The target, a PadR family transcriptional regulator from Cyanophyceae: MFNETASSVNKVEHSSHFASPEEVTTTRKDEKKLKAHQEQVSHRQFAKKDASYEDITISKLEEEILNLLAGKELYGLQIIEAFAESSSGKRTIGVGSLYPTLNRLEEKGLVNSWMKDRPADERGGARRKYFRITQLGLMVMTEAEKFRRKLYEWRPAT

The starting design, a 93-residue minibinder: MSRRAREIMREARALRRLLAEAQASAAGSGKRESDLATAIEFLEYMRIQLREAAEAGEPLPPKVKREFVRFLREQAKNPRYRRHAERILELLQ

The predicted pose of the binder on its target:
């Protein structure tokens, strides 16, 4: 059911993937910002007892949403679409699961949200709620990736 | 598309319009505006699901239907939305 609808969303990939030169510049700035943020977190760990990101746990779904939002600003239906399309329909998320998860991410400070007008050609006048990953969200996501890599590489002593 | 499905779609469109009007009136209200945006988006999702089920000649998947029923019962608590929400609930039986 979702799969055919998700397939038609390739146009969204078009828009967000090949955005203006300003977005490309922003992406490079985001990568540099992420690297600097990771280094800052490492210093805080050695300096101990700053506001601790180690107390932030995230579910697998939360981590996946953070990965999707990296470098993107999306509304809820786009997130649902991305999961269905990226999994050929095998991963479906209902709105009933998605919004509580997004709220938890925002409560943890890992995403921000704001209201944005719809394009003028969409009648109804309703504003959409958009989400983006925060600096803290990037850091938490990156640490989770590093942990998984450490587990993959771990070997028993012999 | 069945007559019942078409009527559900019509009622859902009317409910969406009421929610959108409420959201416009709630501009700048933070959580209230945001909650209305979520409700509107849920209806948009349900309309897609209803259309896809009708095109396949199948009923809504049970999990999707339960989500819709739960949502509609929540909307029916507000007198402004009650008539449309309850009509859809009747049609989903």

The site on the target combined helical residues (G76, L77, I80, V95, G96, S97 and Y99), strand residues (M115, R128 and K129) and loops that included T92, G94, R118, A126 and R127. It offered nonpolar surface around L77, I80 and V95, and positive charge from R118, R127, R128 and K129. The starting binder met it mainly with helix 2, with some help from helix 1. All structures and effects on binding described here came from computational prediction, and none was measured in a laboratory.

Changing E to N at position 11, in binder helix 1, was expected to reduce affinity relative to the starting design. The glutamate had made no consistent contact with the target, whereas the shorter, neutral asparagine rested against target V95. The binder shifted, bringing its F42 against target Y99 and taking its R16 away from target R118. Binder Q23 also lost its contact with target A126 and its hydrogen bond to the backbone of R127. These mixed gains and losses pointed to no single cause, and the starting design remained the current lead.

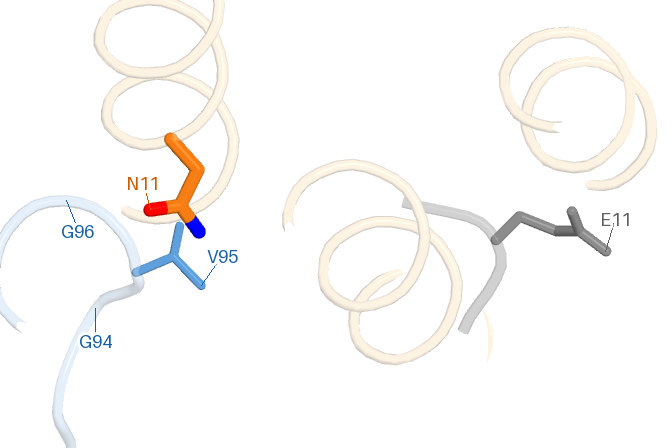
E to N at binder position 11, with the old binder overlaid on the new pose, the old side chain in gray, the new one in orange and target G94, V95 and G96 in blue. Dashes in these pictures mark polar contacts in a single prediction; the discussion ignores those that don't recur across predictions.

A variant with L to V at position 50, in binder helix 2, was predicted to bind about as tightly as the current lead. Neither side chain was in steady contact with the target, which may be why a smaller nonpolar residue mattered little, even though the pose shifted. The change was not kept.

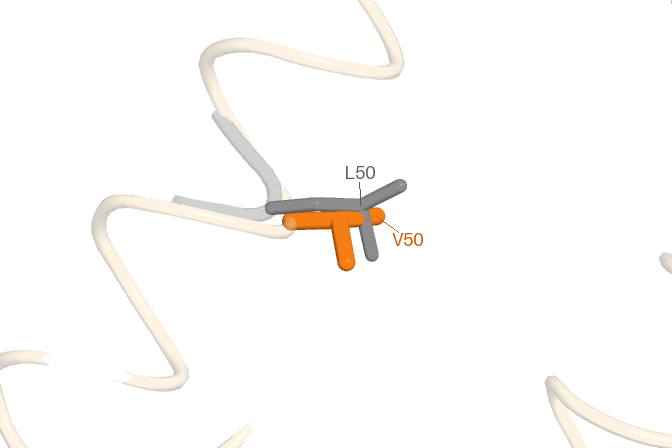
L to V at binder position 50, with the old binder overlaid on the new pose and no target residue near enough to show.

With Q to W at position 23, in helix 1, the binder was predicted to bind far more weakly. The glutamine had lain against target A126 and R127 and formed a hydrogen bond to the R127 backbone. Tryptophan touched the same residues and target G125 as well, but it lacked the hydrogen bond, and the binder took up a different pose. The bulky ring may have been hard to accommodate beside this loop in the original arrangement. Q23 was retained.

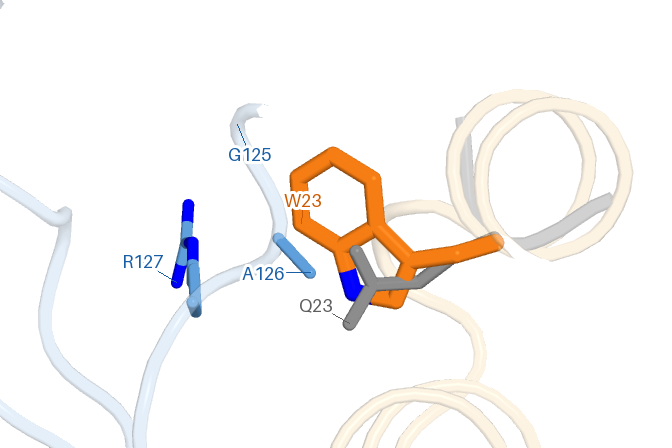
Q to W at binder position 23 beside target G125, A126 and R127, with the old binder overlaid on the new pose.

The change of E to D at position 41, in binder helix 2, was expected to reduce affinity. The glutamate had nestled against target G76 and L77, hydrogen bonded to their backbone and to Y99, and formed a salt bridge with R128. Aspartate kept the links to target Y99 and R128 and added a salt bridge with R118, but it no longer engaged G76 or L77. As the pose shifted, binder E67 met target G94 and binder I40 left target A126. Aspartate has the same charge on a side chain one carbon shorter, so the result suggested that reaching the target backbone was worth more than an extra salt bridge. The current lead kept E41.

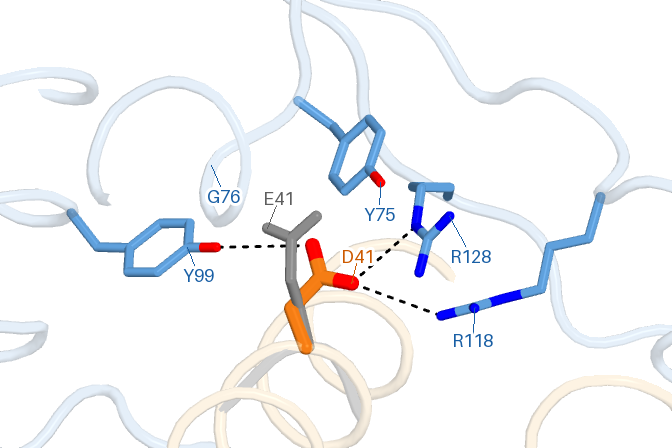
E to D at binder position 41 among target Y75, G76, Y99, R118 and R128, with the old binder overlaid on the new pose.

A large reduction in affinity was predicted for E to Q at position 33, also in binder helix 2. The glutamate had leaned on target M115 and formed a salt bridge with R127, while glutamine, similar in size but uncharged, only grazed them. The binder shifted, and its Q23 lost contact with target A126. Binder E41 also lost its close fit against target G76 and its hydrogen bond to the L77 backbone. The charge pair had plausibly helped hold helix 2 in this particular pose. The variant was set aside.

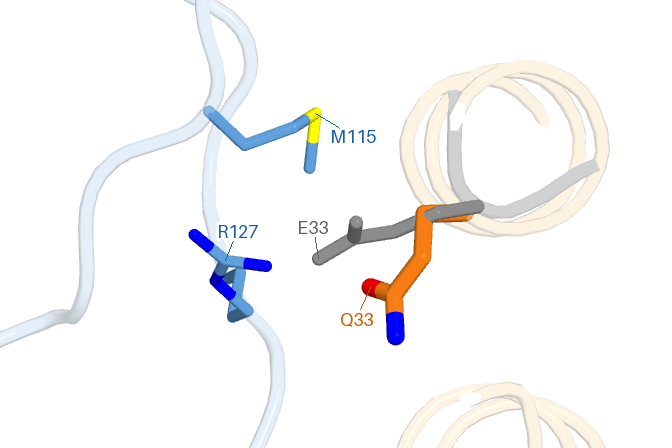
E to Q at binder position 33, shown with target M115 and R127.

The variant carrying E to L at position 33 was predicted to bind much more weakly than the current lead. Leucine could in principle suit the nonpolar side chain of target M115, but it cannot replace the salt bridge to R127. The binder could not be placed on the target with confidence, so there were no reliable new contacts to interpret. The change was dropped.

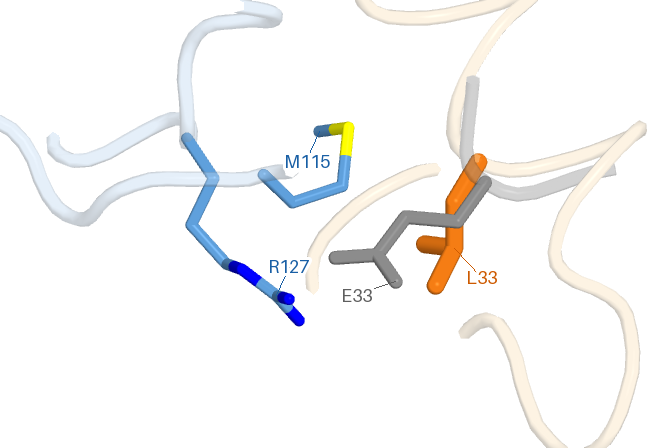
E to L at binder position 33, with target M115 and R127 drawn.

Changing E to F at position 33 was expected to leave affinity about the same. The glutamate's contacts with target M115 and R127 disappeared, the phenylalanine found no steady partner, and the binder adopted a different pose. That arrangement may have compensated for the lost salt bridge, although the contacts did not show how. An acid here therefore seemed to support the original pose without being required in every pose. The current lead stayed as it was.

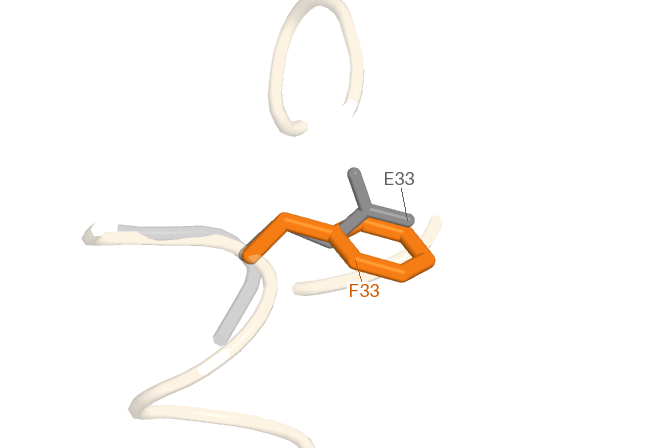
E to F at binder position 33, with the old binder overlaid on the new pose and no target residue within drawing range.

Predicted affinity was essentially unchanged by R to Q at position 16, in binder helix 1. The arginine had sat near target R118, a pairing of like charges, and the glutamine had no lasting contact with the target. In the shifted pose, binder E67 reached target G94, while binder Q23 no longer rested against target R127. Any repulsion may have been mild, or its relief may have been offset by the rearrangement. This change was not carried forward.

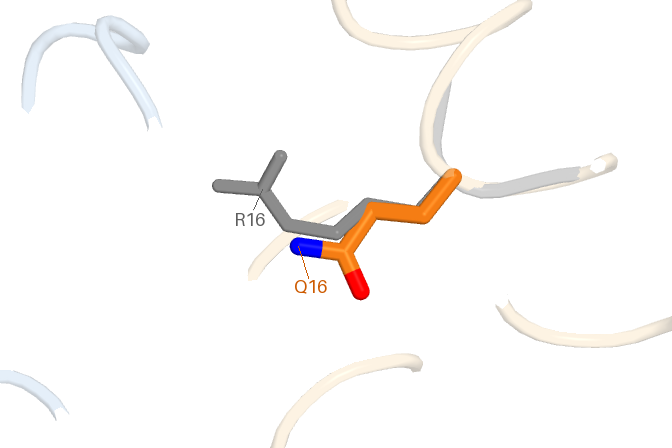
R to Q at binder position 16, with the old binder overlaid on the new pose and no target residue close enough to appear.

The charge reversal E to K at position 41 was expected to reduce affinity sharply. The binder's glutamate had hydrogen bonded to target Y99 and the backbone of G76 and L77, and had paired with R128. Lysine's charged amine cannot accept hydrogen bonds, and it would bring positive charge to an already basic surface. That mismatch was a likely cause, but no dependable pose emerged against which to check it. The glutamate stayed.

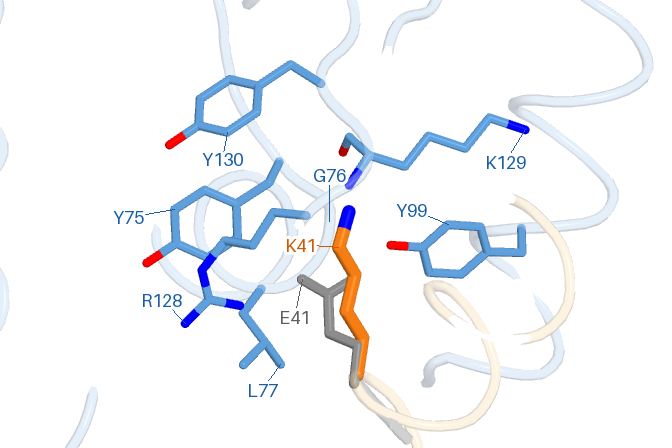
E to K at binder position 41, with the variant overlaid on the earlier design's pose near target residues including G76, L77, Y99 and R128.

With F to I at position 42, in helix 2, the binder was predicted to bind more tightly. Both side chains lay against target V95, but the pose shifted with the smaller, branched isoleucine. Binder E11 now touched target G94 and hydrogen bonded to the backbone of G96, and binder E41 gained contact with target V95. Binder R16 moved away from target R118, while binder Q23 gave up its contact with target A126 and its hydrogen bond to the R127 backbone. Removing the aromatic ring may have let both helices settle more closely around target G94 to G96. This variant became the current lead.

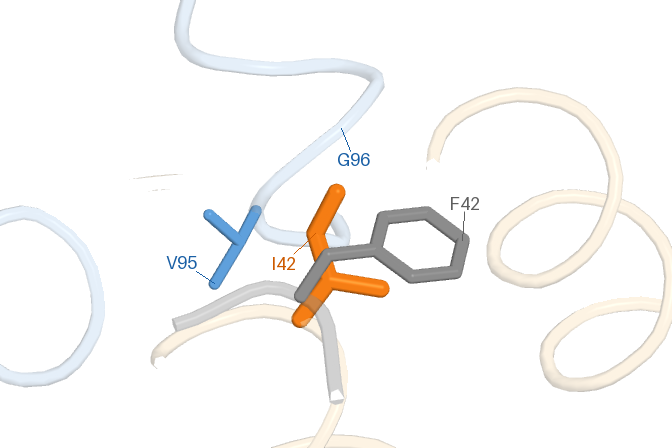
F to I at binder position 42, next to target V95 and G96.

Made in the lead carrying I42, E to N at position 11 was expected to reduce affinity. Here the binder's glutamate had touched target G94 and hydrogen bonded to the G96 backbone, whereas asparagine only lay against V95. The pose shifted, separating binder E41 from target V95 and binder Y45 from target G94. The shorter, neutral side chain seemed less able to secure helix 1 to this stretch of backbone, and E11 was retained.

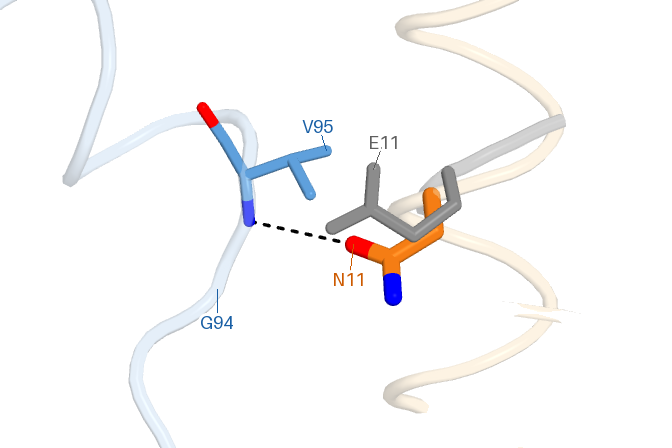
E to N at binder position 11 near target G94 and V95, with the old binder overlaid on the new pose.

The change of Q to L at position 75, in binder helix 3, was expected to enhance affinity. Neither residue made steady contact with the target, and the differences appeared elsewhere. Binder E11 gained contact with target V95, and binder E41 gained a hydrogen bond to the backbone of target L77 while losing its salt bridge with R128. Leucine favors helices and might have improved the binder's internal packing, but the contacts did not establish a mechanism. The variant, carrying both I42 and L75, became the current lead.

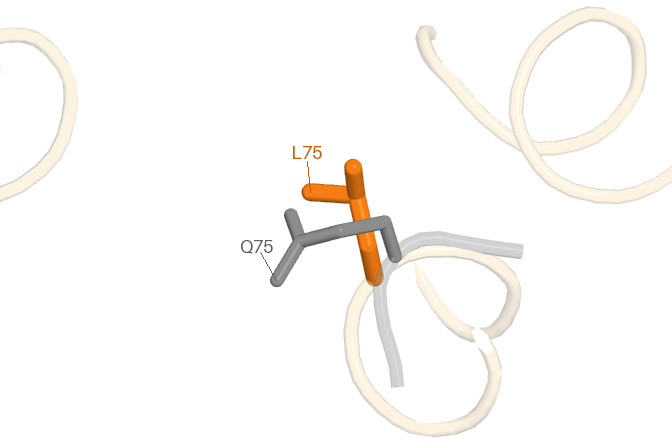
Q to L at binder position 75, with no target residue near enough to be drawn.

On this background, a variant with E to N at position 11 was predicted to bind more weakly. The glutamate had lain along target G94 and V95 and hydrogen bonded to the backbone of V95 and G96. Asparagine preserved only the interactions with V95. As the binder shifted, its E41 regained the salt bridge with target R128 but left V95, its E44 left target L77, and its Y45 left target G94. Glutamate's length and its carboxylate, a good acceptor for backbone NH groups, probably suited this segment better. The change was not adopted.

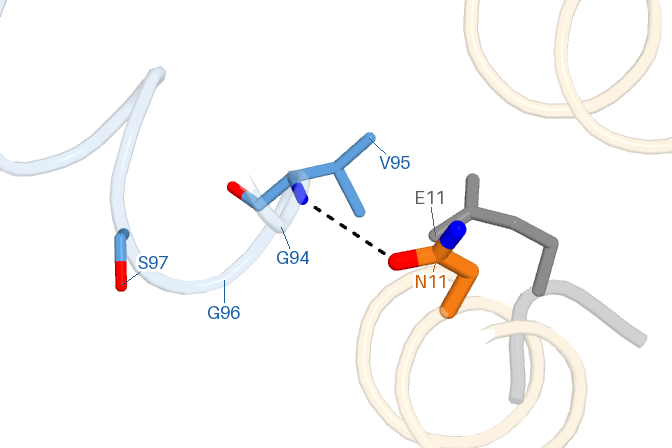
E to N at binder position 11, alongside target G94, V95, G96 and S97.

Little difference in affinity was expected from R to E at position 47, in binder helix 2. Neither the arginine nor the glutamate engaged the target consistently. The binder took a different pose, which the contacts at this position did not explain. Extra negative charge without a specific partner apparently offered little, despite the target's basic patch, and the current lead was unchanged.

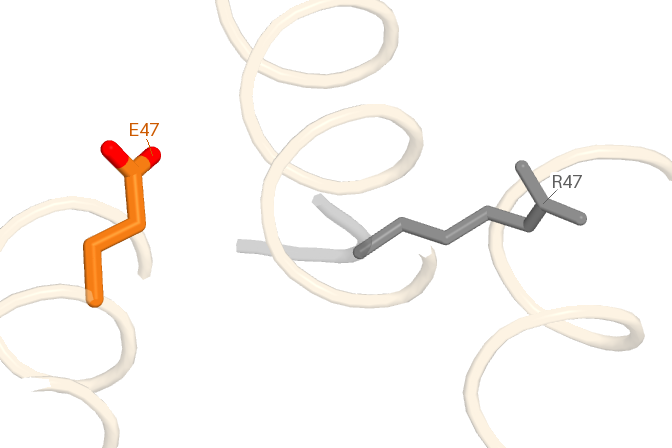
R to E at binder position 47, with the old binder overlaid on the new pose and no target residue near enough to show.

Changing Y to R at position 45, in binder helix 2, gave a variant predicted to bind far more weakly. The tyrosine had covered target L77, I80, G94 and V95, while arginine reached only L77 and I80. In the shifted pose, binder E11 lost its contact with target G94 and its hydrogen bonds to the backbone of V95 and G96, although binder E41 recovered its salt bridge with target R128. A flexible, charged side chain was probably a poor substitute for a broad ring on this nonpolar patch. Y45 was kept.

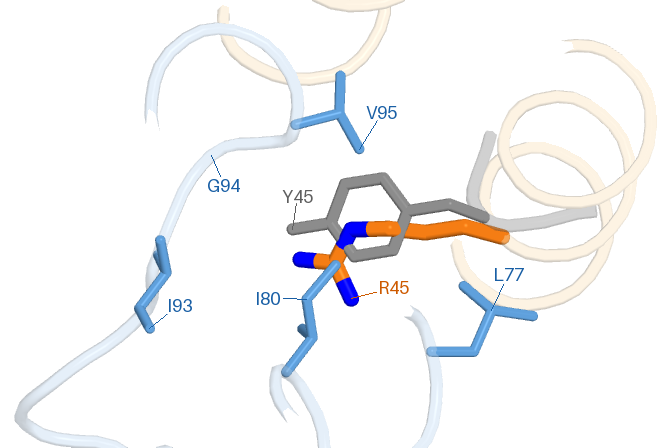
Y to R at binder position 45, facing target L77, I80, I93, G94 and V95.

The best design overall combined F to I at position 42 with Q to L at position 75. It was predicted to bind far more tightly than the starting design, and its interface was modelled with confidence.

Its sequence: MSRRAREIMREARALRRLLAEAQASAAGSGKRESDLATAIEILEYMRIQLREAAEAGEPLPPKVKREFVRFLRELAKNPRYRRHAERILELLQ

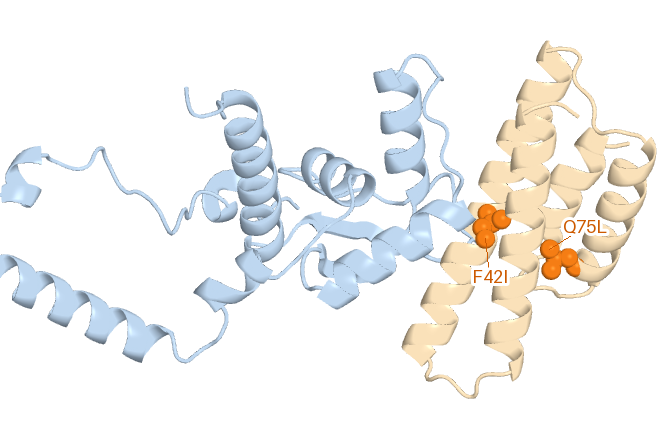
The whole final complex, with the target in pale blue, the binder in pale orange and the changed side chains, I42 and L75, as orange spheres.

For this target, the predictions favored a binder that set long acidic side chains against exposed backbone and covered the nonpolar patch nearby. Binder E41 engaged the backbone of target G76 and L77 as well as Y99, and binder E11 engaged the backbone of target V95 and G96. These backbone bonds appeared to matter more than the salt bridge from binder E41 to target R128, which the best design lacked. On the nonpolar patch, the preferred residues were an aromatic Y at binder position 45 and a compact I at position 42. Away from the interface, L was favored over Q at binder position 75.

The target's basic patch was met by binder E33, paired with target R127, and binder E44, paired with target R118 and R128. Further support came from binder R3 and E7 at target T92, binder S34 at target K129, binder L36 at target A126 and binder T38 at target Y99, although these positions, like binder position 44, were never varied. In the binder, the predictions argued against shortening E41 or reversing its charge, and against N at position 11, W at position 23, R at position 45, and Q or L at position 33, where F was tolerated in a different pose.